# Shaping a nanobody against a bacterial GAF domain

How can a binder cover greasy side chains while satisfying the polar groups among them? That is the problem posed by this GAF domain-containing protein from Hymenobacteraceae, whose site mixes aromatic strands with loops carrying prolines and acidic residues. Every structure and binding effect here is computed, not measured.

Target: MGPKTDNLKMMRNEVSTSDDFSNELRDFKAALETSGVHGALRYLNKRTPHRYTGFYKYDGDTLRNLAIYDKYDPNVQKGEDAPMAATYCSLLQKQQALEIFDATEDVRVKGIVLTPVTSYCGVLVRDTNGFPFGSLCHFDMKRCQPRSTDFPLLQAAAEILYQHLHAV

Starting nanobody: QVQLVESGGGLVQAGGSLRLSCAASGSIDDFGFQGWYRQAPGKERELVAAILLRDDKPYYADSVKGRFTISRDNAKNTVYLQMNSLKPEDTAVYYCAAILFFGIYSYWGQGTQVTVSS

Predicted complex (target, then binder):
């Protein structure tokens, strides 16, 4: 029922967006508490069309995988380390967020970053002093539609995951 | 389908050298990088050195920089790891891998033992 649904959506947009973010963040925290980092990545991954969600640490010229969620093989929990130059995460070290809808057409990365990954949405993970620690990202071999990732949620998740990893 | 076969491991005294080889059967043209990982008993597997397959640019873990050199012979479809100034801490099983992207979708060799005695 298009018109009635559209009207209800418009009336609820601002309140629904605020309540939706708070509810999603609560549910993310619950997934983290119940199922660990992998379960938290699963929660984030269900909210994007990308196949993978990854949590990474910068270690010199190496990108260390801390955890991975694969939508098509959910039992995989850990990927391998990779050279920074083989990933779009290398570009995040100088910016807060990066969104690539189709790397074959994106002049920022075409012919510059050496990876077959076609779509990427990522945020920088910072330590408690505000310095770059790593990245939290969604990525795929397929292009994606613009605005397919909830960046406010991803940004908040990055901070929570850092705190979780370093909790006593 | 890709198969990787390592060779060149063995026992060597500290300060010595070894050269590992990784011959690939099949095409790796679509892969992002090929590299060497190592795993010591009781430790997680770690990246030691890698070569980006598009431009042959090498990368090294900090623990091996200046001592190890990775190189590629495209005609032989083979990647080499020259390991110099070996230390007992380099003792591990070394695995060759070809990695499609972001450390996932990989093919692995069976591993070759490197043992560095003091």
């Amino acid at each position: 029922m298009g018109p009635k649904t559209d009207n209800l959506k418009m009336m609820r947009n601002e309140v629904s967006t605020s309540d939706d973010f708070s509810n999603e963040l609560r549910d993310f925290k619950a997934a983290l508490e119940t199922s660990g980092v992998h379960g938290a990545l699963r929660y984030l991954n269900k909210r994007t069309p990308h196949r993978y969600t990854g949590f990474y640490k910068y270690d010199g010229d190496t990108l260390r995988n801390l955890a991975i969620y694969d939508k098509y093989d959910p039992n995989v929990q850990k990927g391998e380390d990779a050279p920074m130059a083989a990933t779009y995460c290398s570009l995040l070290q100088k910016q807060q967020a990066l969104e690539i809808f189709d790397a074959t057409e994106d002049v920022r990365v075409k012919g510059i970053v050496l990876t077959p990954v076609t779509s990427y949405c990522g945020v920088l993970v910072r330590d408690t002093n505000g310095f770059p620690f790593g990245s939290l990202c969604h990525f795929d071999m397929k292009r994606c539609q613009p605005r397919s990732t909830d960046f406010p949620l991803l940004q908040a998740a990055a901070e929570i995951l850092y705190q979780h990893l370093h909790a006593v | 389908q890709v198969q990787l076969v390592e060779s060149g491991g063995g026992l060597v005294q500290a300060g010595g050298s070894l050269r590992l080889s990784c011959a690939a059967s099949g095409s790796i043209d679509d892969f992002g990088f090929q590299g060497w990982y190592r795993q010591a008993p009781g430790k997680e597997r770690e990246l030691v050195a890698a070569i980006l397959l598009r431009d042959d640019k090498p990368y090294y873990a900090d623990s091996v920089k200046g001592r190890f050199t990775i190189s590629r012979d495209n005609a032989k479809n083979t990647v080499y790891l020259q390991m110099n100034s070996l230390k007992p801490e380099d003792t591990a099983v070394y695995y060759c891998a070809a990695i499609l992207f972001f450390g996932i979708y990989s093919y692995w060799g069976q591993g070759t033992q490197v043992t560095v005695s003091s």

Numbering is sequential along each chain, and "position" always refers to the binder. Each design modifies the running best, initially the starting nanobody.

## Design 1: A to L at position 50, L to V at position 100, Y to D at position 105

How does enlarging a CDR2 residue while trimming CDR3 fare?

Prediction: The set is strongly harmful and is dropped. Originally, A50 touches target P83, L100 touches target P116, and Y105 hydrogen-bonds to target R51. The variant has no reliable pose, so crowding by the new leucine is only a guess.

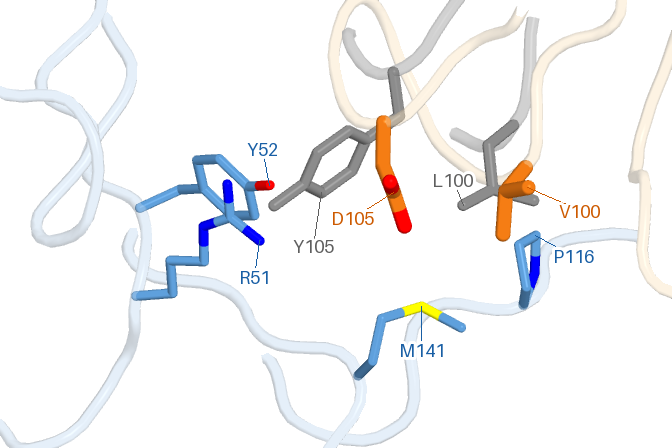
Substitutions at positions 100 and 105 near target R51, Y52 and P116, with old side chains gray, new ones orange and target residues blue. Dashes in these pictures mark polar contacts in a single prediction; the text goes by what most predictions agree on, which may be fewer bonds.

## Design 2: D to Y at position 30, L to Y at position 52, I to A at position 104

What follows from adding rings to CDR1 and CDR2 and shrinking a CDR3 residue?

Prediction: This is harmful and is not kept. D30 only grazes the target, but L52 lies against target P83, A86 and L114, and I104 against target Y52 and F139. Alanine may cover those rings poorly, though no dependable pose shows it.

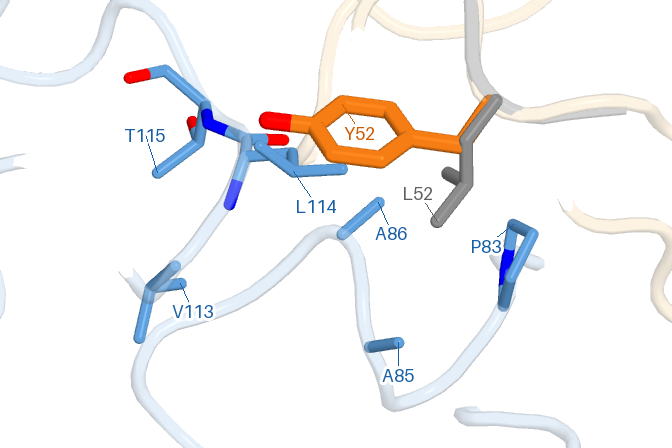
L to Y at position 52, overlaid on the earlier pose near target P83, A86 and L114.

## Design 3: D to V at position 55, I to V at position 104

How does valine do in CDR2 and CDR3?

Prediction: The pair is helpful and becomes the running best. V55 touches target L114, as aspartate did. V104 keeps target Y52 and F139 and adds I68, while binder R54 gains target T115 and P116. The shorter side chain may seat better, but neither substitution is tested alone.

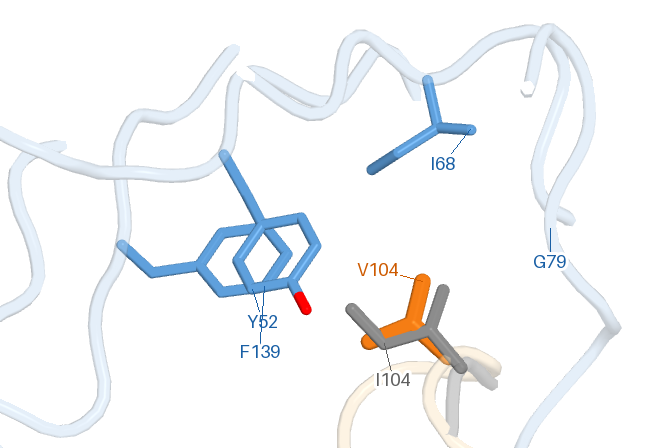
I to V at position 104, among target Y52, I68 and F139.

## Design 4: F to S at position 33, F to L at position 102

What happens when CDR1 and CDR3 each lose a ring?

Prediction: The effect is very harmful, and both phenylalanines stay. F33 covers target A82 and P83, while F102 reaches target T87, Y88, V117, Y120 and F139. No trustworthy pose emerges; lost nonpolar surface, especially with serine, is a plausible cause.

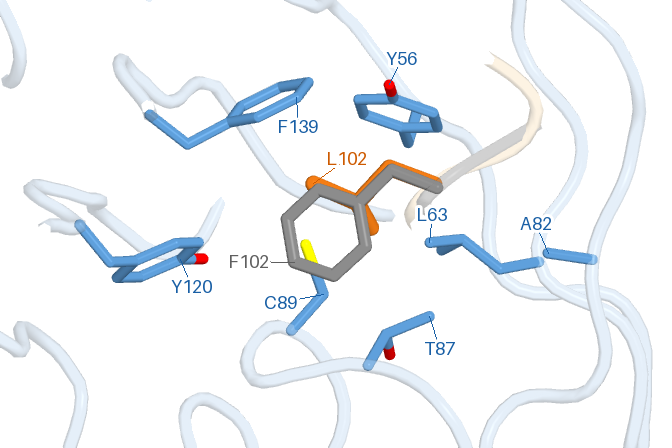
F to L at position 102, near target Y56, T87, Y120 and F139.

## Design 5: F to M at position 102, Y to H at position 105

How do methionine and histidine suit CDR3?

Prediction: Together they are helpful, and both carry forward. M102 keeps the backbone hydrogen bond to target Y56 and packs against Y56, T87 and F139, giving up Y88, V117 and Y120. Its flexible chain may fit more comfortably than a ring. Position 105 switches its hydrogen bond from target R51 to Y52, so either substitution could be responsible.

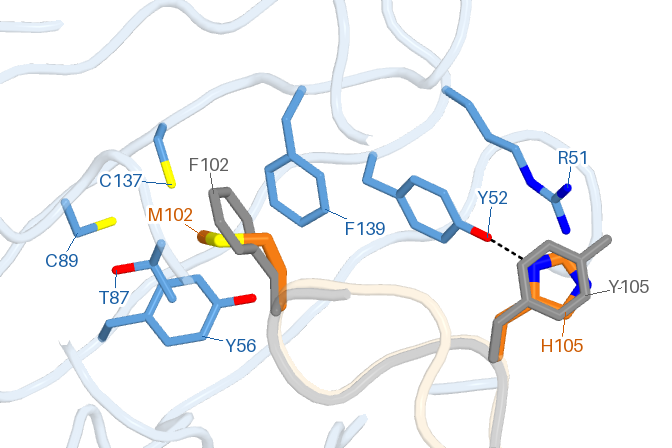
Substitutions at positions 102 and 105, near target R51, Y52, Y56 and F139.

## Design 6: F to V at position 33, R to L at position 54, G to K at position 103

What comes of changing all three CDRs?

Prediction: The combination is severely harmful and is discarded, with no credible pose. It alters F33 over target A82 and P83, R54 along target V113 to P116, and G103, whose backbone bonds to that of target E80. Lysine could attract glutamate, but there may be no room for it.

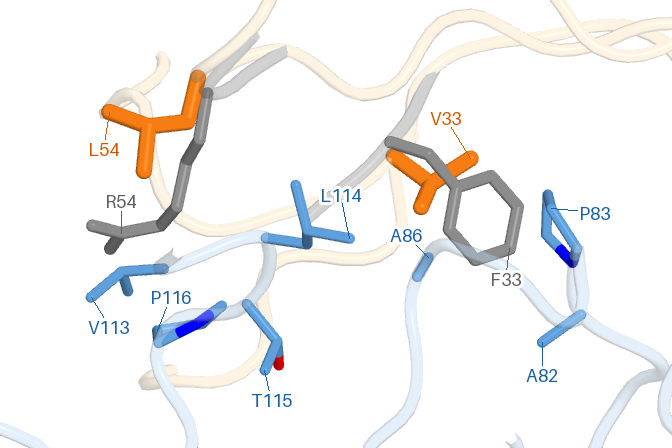
Substitutions at positions 33 and 54, overlaid on the earlier pose near target P83 and L114.

## Design 7: G to N at position 32, F to P at position 101, S to A at position 106

What do an amide in CDR1 and a proline and alanine in CDR3 bring?

Prediction: These substitutions are helpful and join the running best. Where glycine barely reached, N32 hydrogen-bonds to the backbone of target L114 and packs against T115 and P116. P101 keeps target P116, V117 and M141 but releases Y52 and F139, and binder L100 leaves target P116. A106 merely brushes target E80. The new bond and a stiffer CDR3 may both contribute.

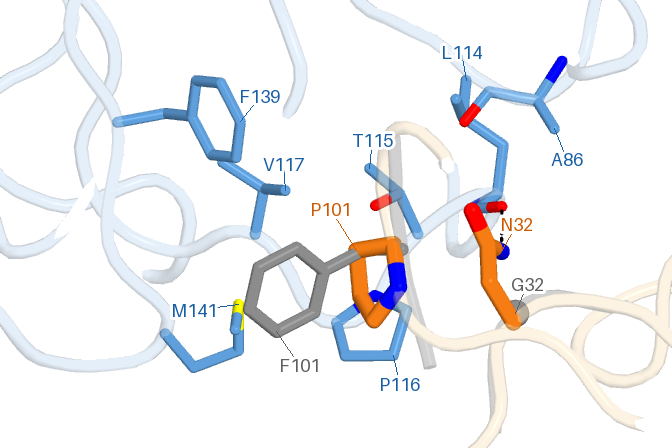
Substitutions at positions 32 and 101, near target L114, P116 and M141.

## Design 8: Y to Q at position 59, P to Y at position 101, G to K at position 103

How does losing a ring in CDR2 and enlarging CDR3 residues turn out?

Prediction: It is strongly harmful, leaving the running best unchanged. Beforehand, Y59 touches target D61 and P83 and hydrogen-bonds to T62, while P101 meets target P116. The new pose is too uncertain to interpret. Lysine at position 103 also appears in design 6, which casts suspicion without isolating it.

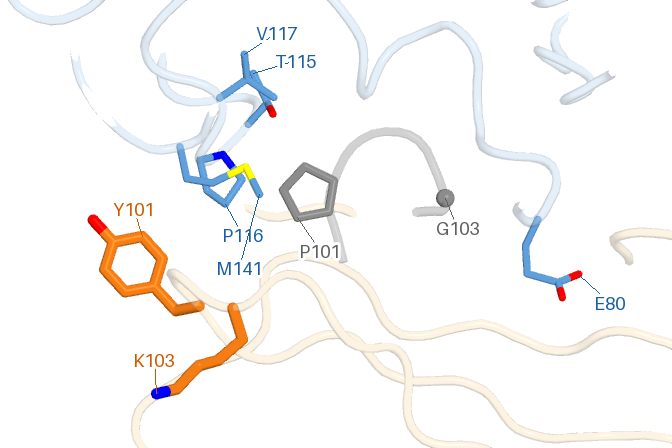
Substitutions at positions 101 and 103, overlaid on the earlier pose near target E80 and P116.

## Design 9: V to D at position 55, L to M at position 100

What do a restored CDR2 aspartate and another CDR3 methionine do?

Prediction: The pair is harmless, ranking about level, and is not adopted. Position 55 touches target L114 either way, and neither residue at position 100 holds a steady contact. This suggests that design 3 owes more to position 104.

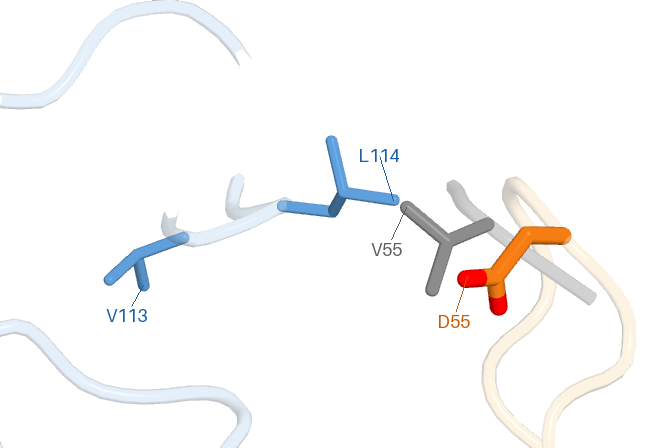
V to D at position 55, beside target V113 and L114.

## Design 10: P to S at position 101, M to P at position 102

What if the CDR3 proline moves along by one residue?

Prediction: The shift is very harmful and is set aside. S101 retains only target M141. P102 trades target Y56, T87, C89 and F139 for A82, and the backbone bond to Y56 disappears, perhaps because proline has no amide hydrogen to donate. Binder N32 also moves its bond from target L114 to A86.

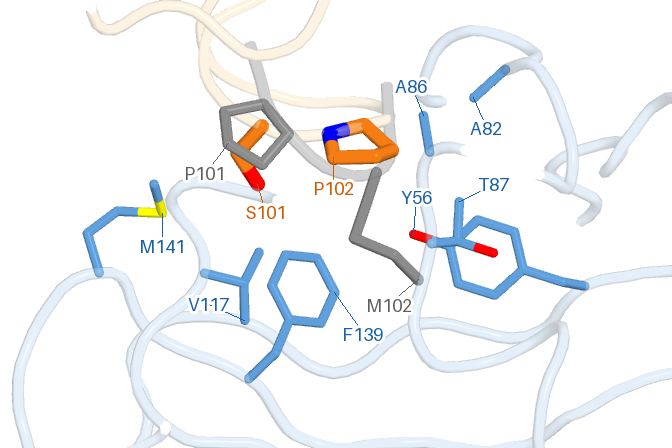
Substitutions at positions 101 and 102, near target Y56, A82 and M141.

## Design 11: R to G at position 54, V to H at position 55, Y to W at position 59

How does a remodelled CDR2 compare?

Prediction: The outcome is essentially neutral, so the running best stands. G54 loses arginine's contacts with target V113 to P116, while H55 still touches target L114. W59 keeps target P83 and hydrogen-bonds to the backbone of D61 instead of to T62. Gains may offset losses, or R54 may matter little.

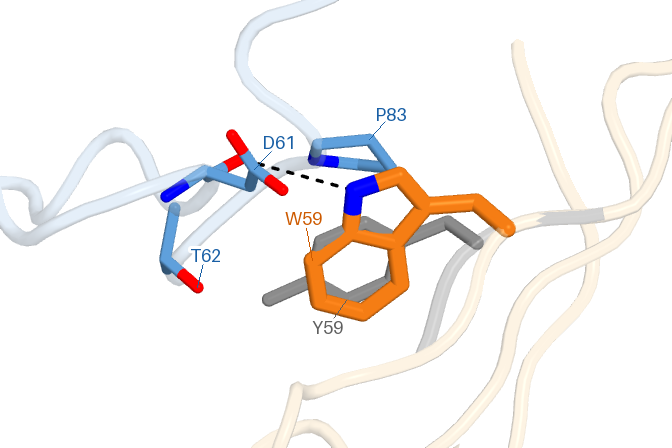
Y to W at position 59, beside target D61, T62 and P83.

## Design 12: F to I at position 31, N to Y at position 32, M to P at position 102

What results from relocating a CDR1 ring and adding a CDR3 proline?

Prediction: This set is severely harmful and goes no further. F31 hardly touches the target, but N32 and M102 bond to target L114 and Y56. Both bonds are plausibly disrupted, although no reliable pose confirms it.

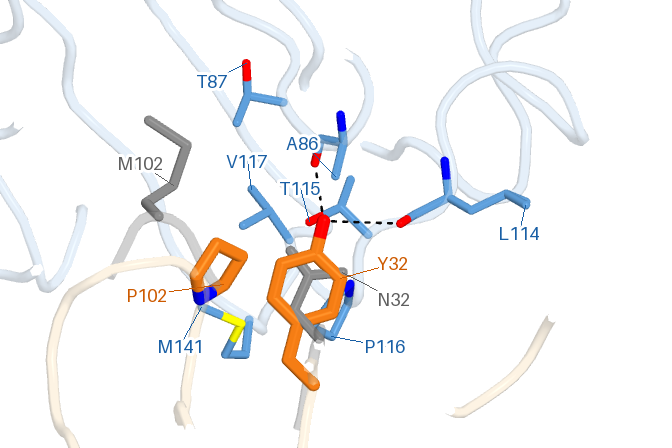
Substitutions at positions 32 and 102, near target T87, L114 and P116.

## Design 13: F to L at position 33, L to I at position 52, V to T at position 104

How do modest substitutions across the CDRs add up?

Prediction: They are strongly harmful, and none is retained. L33 loses target A82, I52 loses target A85, and binder N32 loses its bond to target L114. T104 keeps valine's partners, but its hydroxyl may suit their nonpolar surfaces poorly.

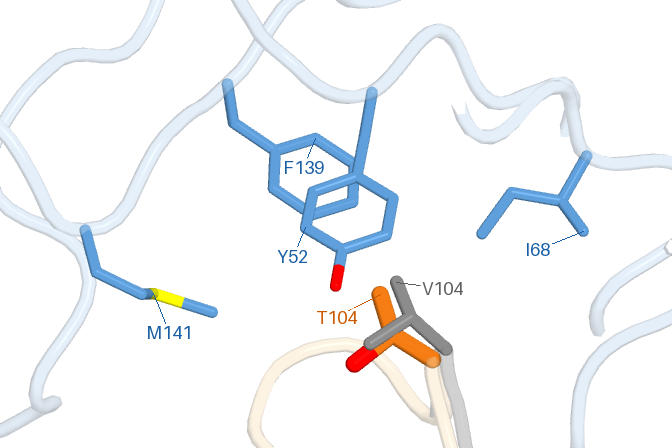
V to T at position 104, among target Y52, I68 and F139.

## Design 14: V to L at position 55, Y to H at position 59

How do leucine and histidine perform in CDR2?

Prediction: The pair is harmful and is left behind. L55 still touches target L114, and H59 keeps target D61, P83 and the bond to T62. Binder R54 loses target V113, but the contacts do not clearly explain the decline.

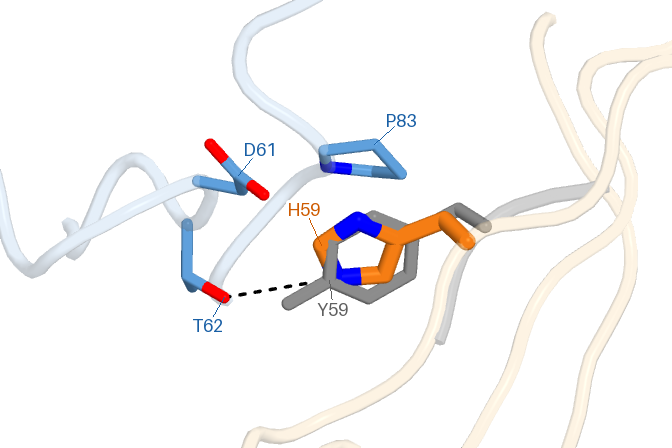
Y to H at position 59, beside target D61, T62 and P83.

## Design 15: F to L at position 33, P to V at position 101, M to W at position 102

What do a smaller CDR1 residue and a bulkier CDR3 produce?

Prediction: The result is very harmful and is not carried forward. W102 keeps the bond to target Y56 and adds bonds to A86 and T115. However, V101 exchanges target P116 and V117 for Y52 and F139, L33 loses target A82, and binder N32 bonds to target T115 instead of L114. The extra contacts may come at the expense of neighbouring loops.

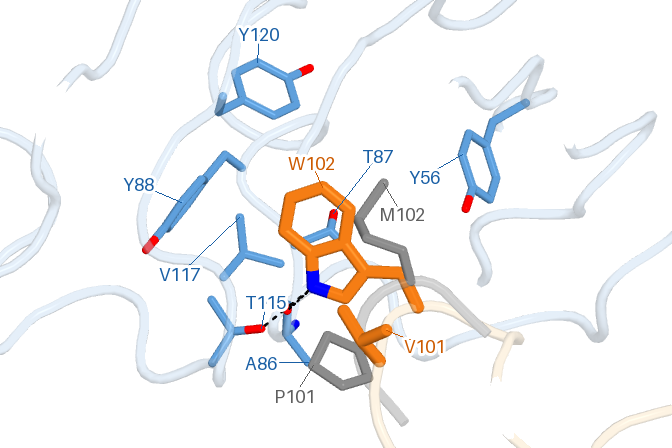
Substitutions at positions 101 and 102, near target Y56, A86, T115 and V117.

## What this target wants

Design 7, which includes the substitutions from designs 3 and 5, is the overall best and is predicted to be far better than the start.

Its sequence: QVQLVESGGGLVQAGGSLRLSCAASGSIDDFNFQGWYRQAPGKERELVAAILLRVDKPYYADSVKGRFTISRDNAKNTVYLQMNSLKPEDTAVYYCAAILPMGVHAYWGQGTQVTVSS

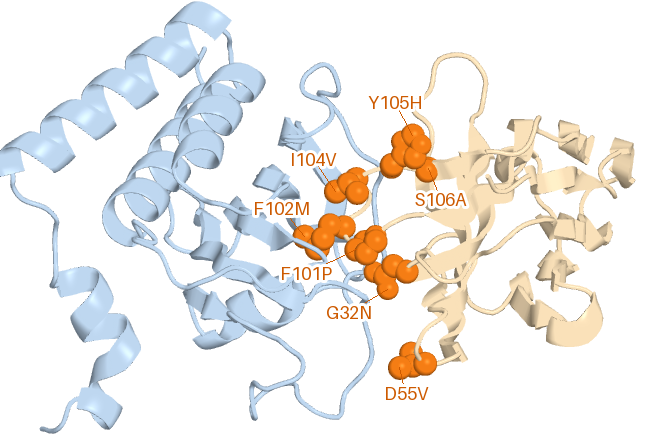
The final complex, with the target pale blue, the binder pale orange and substituted side chains as orange spheres.

The predictions favor a compact, nonpolar CDR3: P101 against target P116, V117 and M141; M102 against target Y56, T87, C89 and F139; and V104 against target Y52, I68 and F139. The backbones of M102 and G103 should stay available to bond with target Y56 and E80.

Around this core, they favor N32 bonding to target L114, F33 and L52 over the target's P83 loop, and a large aromatic residue at position 59. In the framework, R45 and K65 pair with target E80 and D61. Positions 54, 55 and 100 appear more tolerant.

The predictions discourage shrinking F33, proline at position 102 and lysine at position 103, although each is tested only alongside other substitutions.